# Substitutions in a nanobody against CheD

The target is the probable chemoreceptor glutamine deamidase CheD from Burkholderiales.

Target sequence: MRSRLTEAAVHHREPVSGFVQPRQGHALNLLAGQLYFGTQAGTVRTLLGSCVALVLWHPQRRIGAMCHYLLPGRQRRDGSPDARFGDEAIGLLLHAIERSSTRPADFQTHLYGGADTMPGRDGPNFNIGERNIAIGCELIDHHGFDLQAVDVGDFVPRTVTLDLQAGRIEVRRGHSSRQAIRRIQQR

Starting nanobody: EVQLVESGGGLVQPGGSLRLSCAASDYTFEVLAMGWYRQAPGKGREFVAAIYLGGETEYADSVKGRFTISRDNSKNTVYLQMNSLRAEDTAVYYCAAVYYEAINELYWGQGTQVTVSS

The predicted pose of the binder on its target:
Amino acid sequence: MRSRLTEAAVHHREPVSGFVQPRQGHALNLLAGQLYFGTQAGTVRTLLGSCVALVLWHPQRRIGAMCHYLLPGRQRRDGSPDARFGDEAIGLLLHAIERSSTRPADFQTHLYGGADTMPGRDGPNFNIGERNIAIGCELIDHHGFDLQAVDVGDFVPRTVTLDLQAGRIEVRRGHSSRQAIRRIQQR
Amino acid sequence: EVQLVESGGGLVQPGGSLRLSCAASDYTFEVLAMGWYRQAPGKGREFVAAIYLGGETEYADSVKGRFTISRDNSKNTVYLQMNSLRAEDTAVYYCAAVYYEAINELYWGQGTQVTVSS
């Protein structure tokens, strides 16, 4: 399930976050706390559990963007923005939009993810997915993004692909993990 | 694999205090949220308190103002300070954690007994 690069990042105390630029036409696997904004990627893909992705497509400029955040926000302790937090991730995308001389309303906007990782009454639920959906929806509305698609919540993971060549955003829903269900039942 | 180890439970008189702790024993993961649930005899497991990676906290109404959750990020350890304990706080207290993965999973400790009795 985890890539070797993801496992290497887990061994570090502070994960790498920020904008990532792939080589022209190459696929980018976007990790939590990373962002993409540009024209040169072939595809940008991310996998979501309780995390949320905001995905943007500018059909005239052919600019694609994506963020993948883990939590809605934090009590601010550091100077640098941290895209693991939804308010900061979307703020970074807004800054990139401004620098590109585009407006949020020009982007076809999709919101995905926010699954409940522990369905059922007896399982604990920190409401991580729900809170991530809420901040995404709030900021989409507040900044006037052109929201065209939403597939959030429920109990399954999602794989989201932005294909810059086709100008298309796709989501594929997974299945509940039987191994996760077995762990819950054993406890 | 994540293991959660609770400590600090025990017998205490009404009005007393206890401090529970929960340490995550795996050094290779980042915890998105940690928290406490409790289960009284014959009842379901209920939420008590949570603390998130960004420092935000959340409490059940029944414990707000009496319980305080905090975290030591350097040790992946969460604490629950329980003050003004009442008989209805008697339960097994379970640590729970959600860590960063493609699908976030909830992990449980073994539980620590808290008994409030005169």

The site on CheD consists mostly of loops, with hydrophobic L70, L71, M118 and F126 and acidic D116. Nearby helices carry R131, R178 and R182.

Nothing here has been assayed: all structures and effects on binding are a model's predictions. Numbering is sequential along each chain, not by an antibody scheme. Each mutant is made from, and compared with, the best design so far. Substituted residues are always the binder's, and their contact partners the target's.

## 1. Y100N and L106K

Problem: What do Y100N and L106K, both in CDR3, do to the starting design?

Solution: Predicted binding is improved, and both are kept. The pose shifts, and N100 retains L70 but releases target A32. K106 gives up leucine's contact with F126, lies along the M118 loop and forms a salt bridge with D116. Lysine's long stem and charged tip plausibly suit this mixed surface, though neither substitution is tested alone.

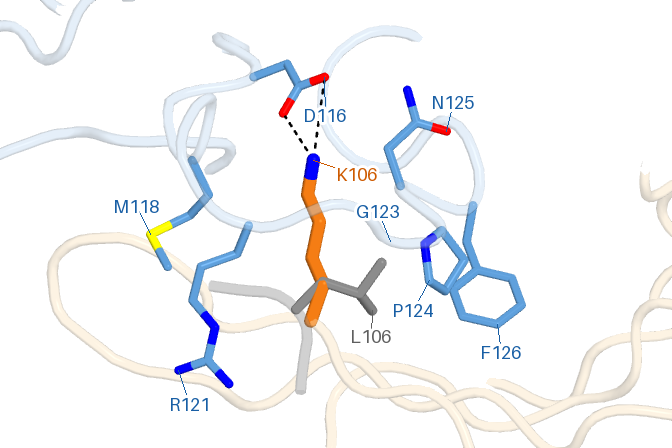
L106K beside target D116 and M118, with the old side chain gray, the new one orange and target residues blue. Dashes in these pictures mark polar contacts in a single prediction; the description keeps to bonds found in a majority of the models.

## 2. G54L and I103L

Problem: How does G54L in CDR2 fare with I103L in CDR3?

Solution: The mutant ranks worse and is dropped. L54 trades glycine's backbone hydrogen bond to Q75 for contact with R74 and F85, while residue 103 moves from M118 to P157 and I181. The CDR2 turn may prefer glycine's flexibility.

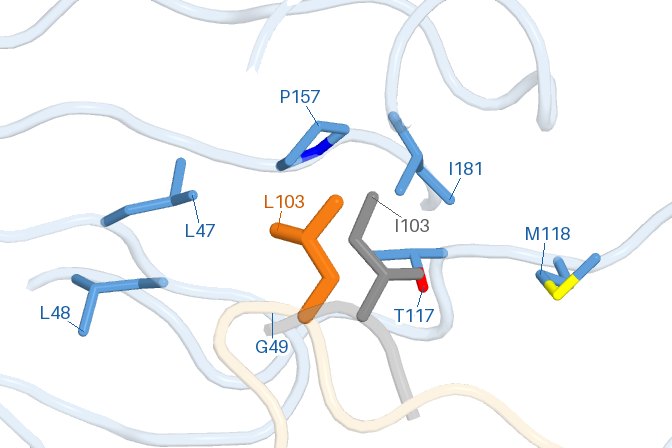
I103L among target M118, P157 and I181.

## 3. Y52S and E56D

Problem: What follows when Y52S and E56D shorten CDR2 side chains?

Solution: Predicted binding is greatly reduced, and no reliable pose emerges. The parent's Y52 touches L71, F126 and R131, and E56 pairs with R131. The shorter replacements probably cannot reach as far.

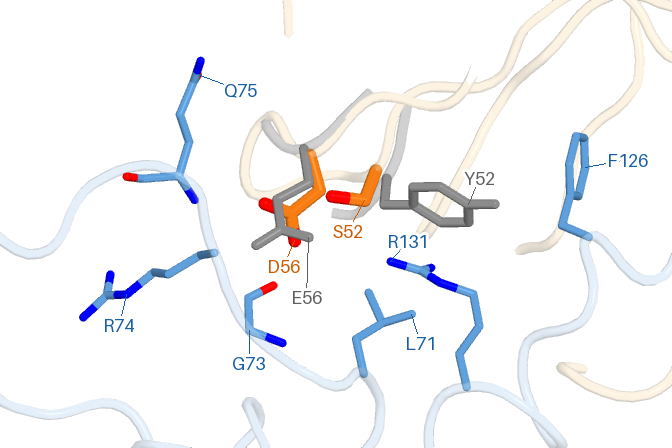
Y52S and E56D overlaid on the earlier pose, near target L71, F126 and R131.

## 4. E30I and N104R

Problem: What is the effect of E30I in CDR1 with N104R in CDR3?

Solution: The modelled interaction gets stronger, and both carry forward. Residue 30 exchanges a salt bridge with R84 for hydrophobic contact with L70. Residue 104 loses its hydrogen bond to S50 and rests against M118 and R178, despite the latter's like charge. Binder F29 also reaches R182 and Q185, so added packing may outweigh the lost polar bonds.

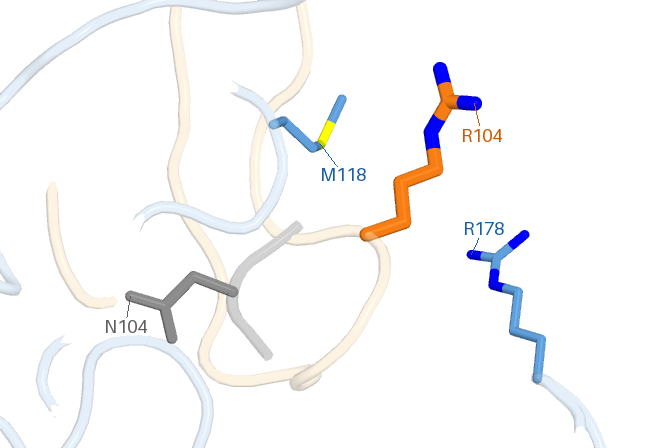
N104R near target M118 and R178, with the old binder overlaid on the new pose.

## 5. I30E and K106L

Problem: What if I30E and K106L restore the starting residues?

Solution: The mutant ranks far worse. E30 regains R84 but sits near acidic E14, and L106 cannot form the D116 salt bridge. The pose shifts and binder F29 loses R182 and Q185, suggesting effects beyond the substituted sites.

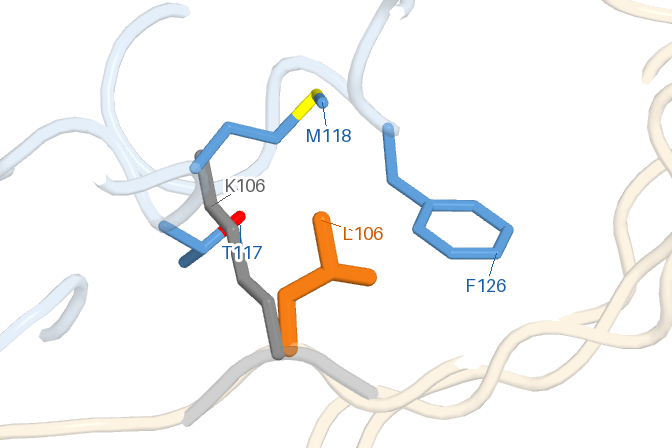
K106L near target M118 and F126, with the old binder overlaid on the new pose.

## 6. I30M and G54Y

Problem: How does the complex respond to I30M and G54Y?

Solution: The mutant is predicted to bind far worse. It cannot be placed with confidence, so contacts offer no explanation. Tyrosine may strain the glycine turn, or methionine may fit L70 less well.

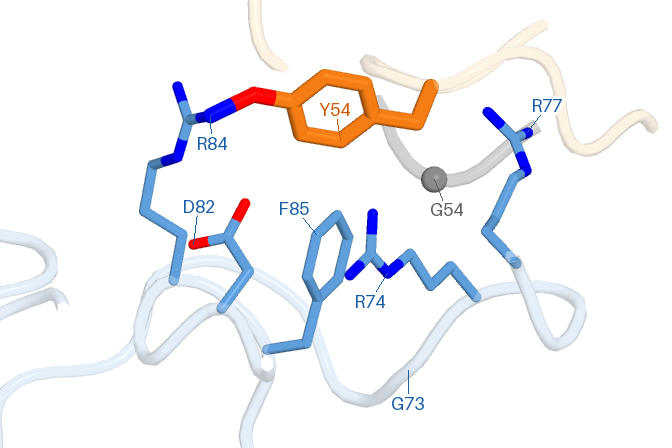
G54Y near target R74, R84 and F85.

## 7. A33V and I103L

Problem: What happens when A33V in CDR1 accompanies I103L?

Solution: This mutant ranks better and becomes the best design so far. V33 keeps alanine's contact with F126, perhaps filling the space more fully. L103 retains R178 and I181 and gains P157, while losing H175 and a backbone hydrogen bond to T117. Since I103L also appears in mutant 2, G54L looks the likelier liability there.

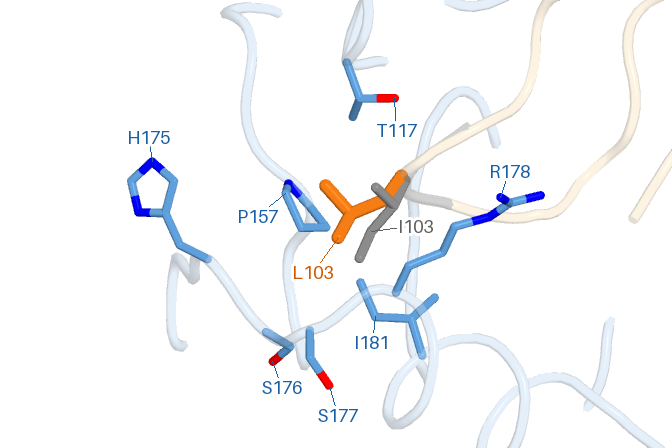
I103L among target P157, R178 and I181.

## 8. R104G and K106Y

Problem: What comes of removing positive charge from CDR3 with R104G and K106Y?

Solution: The modelled interaction gets much weaker. In a shifted pose, G104 loses M118 and R178 and only grazes T117. Y106 keeps P124 but loses the D116 salt bridge. Both reach and charge probably matter here.

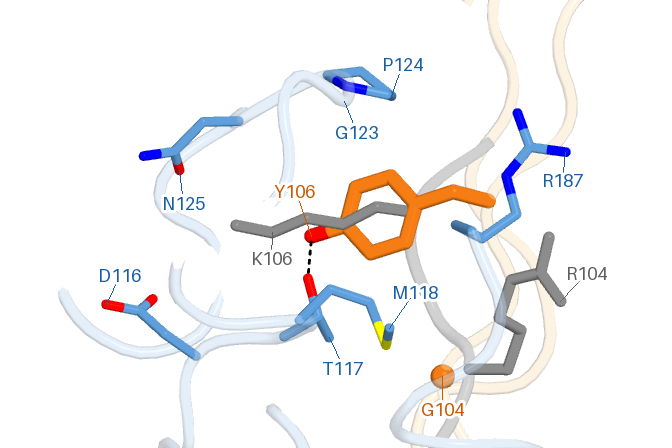
R104G and K106Y beside target D116, M118 and P124.

## 9. D26E and L103V

Problem: Where do D26E in CDR1 and L103V in CDR3 leave the design?

Solution: Predicted binding is essentially unchanged, and neither is adopted. E26 loses aspartate's salt bridge with R182. V103 keeps I181 and releases P157 and R178, but gains a backbone hydrogen bond to T117, which may partly compensate.

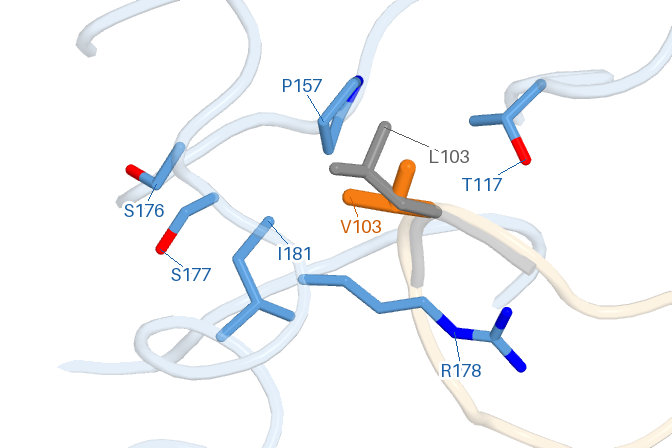
L103V among target T117, P157 and I181.

## 10. D26E and Y107N

Problem: What if D26E is paired with Y107N in CDR3?

Solution: The pair is predicted to destabilize the complex greatly. E26 again loses R182, while N107 gives up tyrosine's hydrogen bond to R178 and meets M118 and P124 as the pose shifts. Because D26E is tolerated in mutant 9, Y107N is the likelier cause.

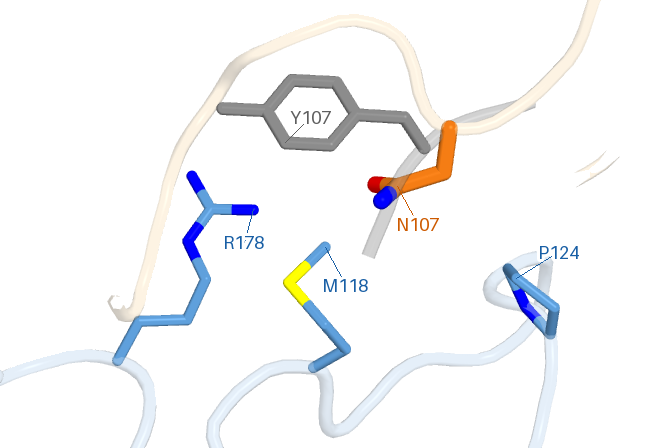
Y107N near target M118, P124 and R178.

## 11. V33Y and Y52I

Problem: How do V33Y and Y52I, which add one ring and remove another, perform?

Solution: The mutant ranks far worse. Residue 33 moves from F126 to P124, and I52 touches L71 and F126 but lacks tyrosine's hydrogen bond to R131. The altered pose suggests that Y33 may be too bulky.

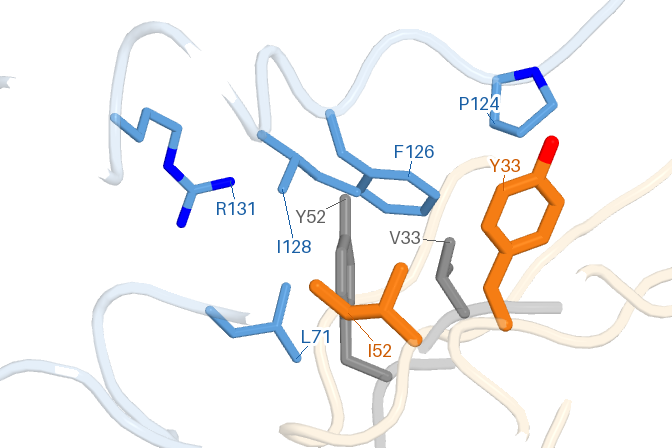
V33Y and Y52I around target L71, P124, F126 and R131.

## 12. E58G and K106R

Problem: What does E58G in CDR2 do alongside K106R?

Solution: Predicted binding is sharply reduced. E58 only brushes R131, and glycine makes no lasting contact. R106 hydrogen-bonds to the P124 backbone but loses the D116 salt bridge, hinting that lysine's geometry matters as well as its charge.

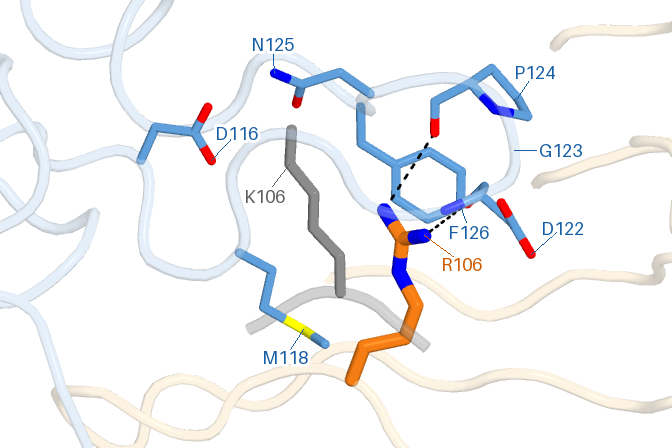
K106R beside target D116, M118 and P124.

## 13. R104K and Y107L

Problem: How does CDR3 respond to R104K and Y107L?

Solution: The nanobody is predicted to bind much worse. K104 loses R178 and scarcely reaches M118, and L107 loses the hydrogen bond to R178. Binder T28 and F29 also lose Q186, so the hold on this end of the target seems to loosen.

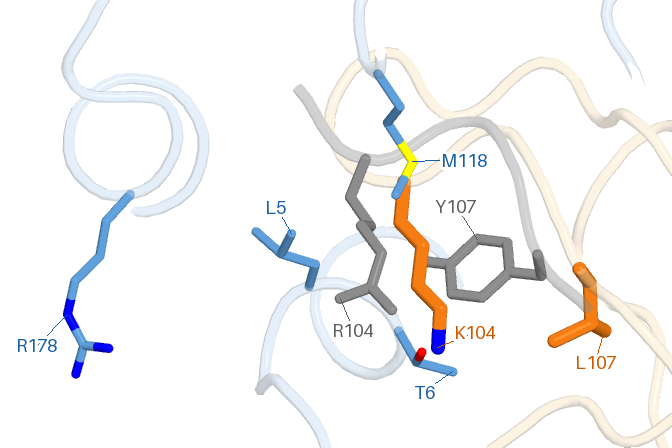
R104K and Y107L near target M118 and R178.

## 14. V33L and A50F

Problem: What results from the larger side chains of V33L and, in CDR2, A50F?

Solution: The modelled interaction gets weaker. Both positions still touch F126, but binder A96 loses that ring and binder Y37 loses its hydrogen bond to the N125 backbone. The pocket around target F126 is probably overfilled.

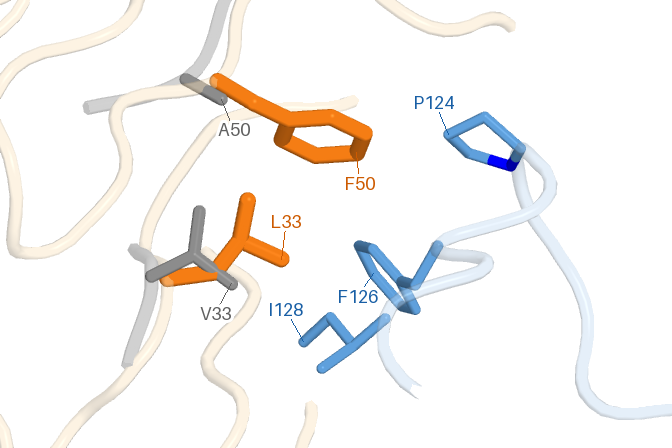
V33L and A50F around target P124, F126 and I128.

## 15. Y52F and G54D

Problem: What do Y52F and G54D do in CDR2?

Solution: The mutant ranks far worse, with no dependable pose. F52 lacks the hydroxyl that tyrosine can offer R131, and D54 replaces a glycine that skims R74 and F85. Either could be responsible.

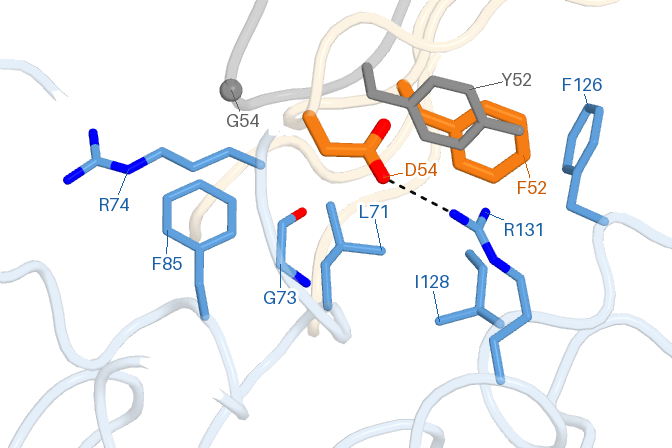
Y52F and G54D near target R74, F85 and R131.

## 16. L32H and V33L

Problem: How do the adjacent CDR1 substitutions L32H and V33L fare?

Solution: Predicted binding is greatly reduced, and the binder's placement is uncertain. In the parent, L32 lies against L70 and I128, and V33 against F126. Polar histidine may suit this hydrophobic patch poorly, and L33 may crowd it.

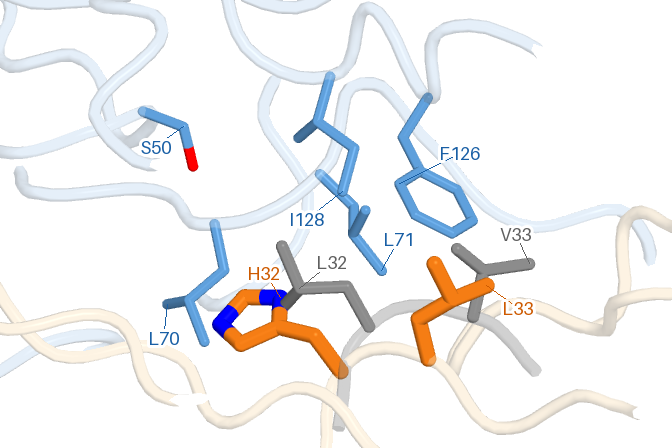
L32H and V33L beside target L70, F126 and I128.

## 17. N100V and A102F

Problem: What if N100V and A102F make CDR3 more hydrophobic?

Solution: The modelled interaction gets far weaker. V100 keeps L70, and F102 reaches L47, L48, G49 and I181. However, both positions lose backbone hydrogen bonds to Q185, and binder E101 loses its salt bridge with R178. The new packing apparently cannot make up for them.

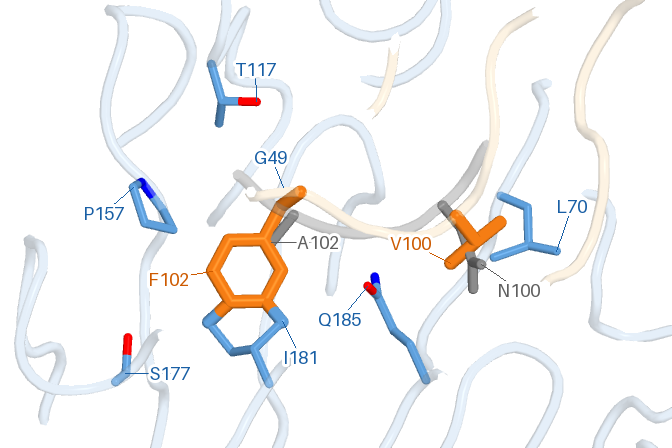
N100V and A102F among target G49, L70, I181 and Q185.

## 18. F29D and G54E

Problem: What is the effect of adding negative charge through F29D and G54E?

Solution: This mutant ranks far worse. D29 loses phenylalanine's contacts with R182, Q185 and Q186. E54 gains a salt bridge with R84 but approaches acidic D82. Lost packing and charge repulsion may both contribute.

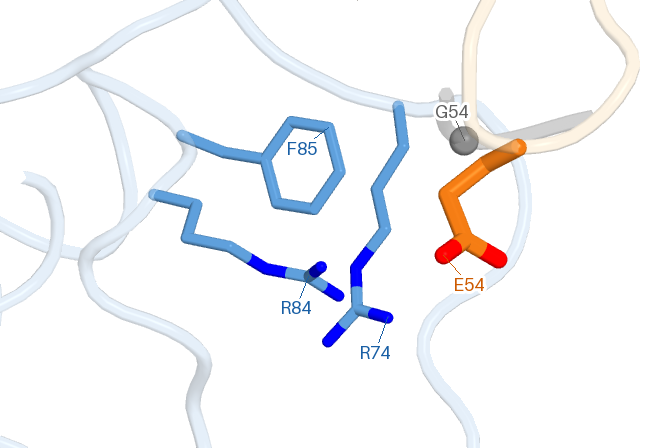
G54E near target R74, R84 and F85.

## What the predictions favor

The best design overall is mutant 7, which ranks far better than the start. It carries E30I, A33V, Y100N, I103L, N104R and L106K.

Final sequence: EVQLVESGGGLVQPGGSLRLSCAASDYTFIVLVMGWYRQAPGKGREFVAAIYLGGETEYADSVKGRFTISRDNSKNTVYLQMNSLRAEDTAVYYCAAVYNEALREKYWGQGTQVTVSS

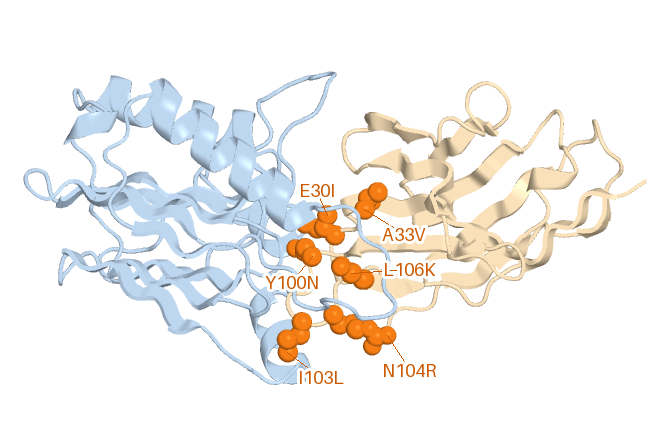
The final complex, with the target pale blue, the binder pale orange and side chains that differ from the start as orange spheres.

Because substitutions come in pairs, preferences at single positions are inferences. The predictions favor a snug hydrophobic pocket for target F126, built from binder V33, Y37, F47, A50, A96 and V98, with small side chains at 33 and 50. Beside it, aliphatic binder residues I30, L32 and L53 cover target L70 and L71, while binder Y52 hydrogen-bonds to target R131.

Around this core, they favor binder K106 pairing with target D116 and a long arginine at 104 lying against target M118. The target stretch from R178 to Q186 takes packing from binder F29 and L103, salt bridges from binder E101, and hydrogen bonds from binder Y107 and the CDR3 backbone.

The changes to avoid, on these predictions, are crowding the pocket, replacing binder Y52, G54, K106 or Y107, shortening binder R104, and trading backbone hydrogen bonds for hydrophobic bulk.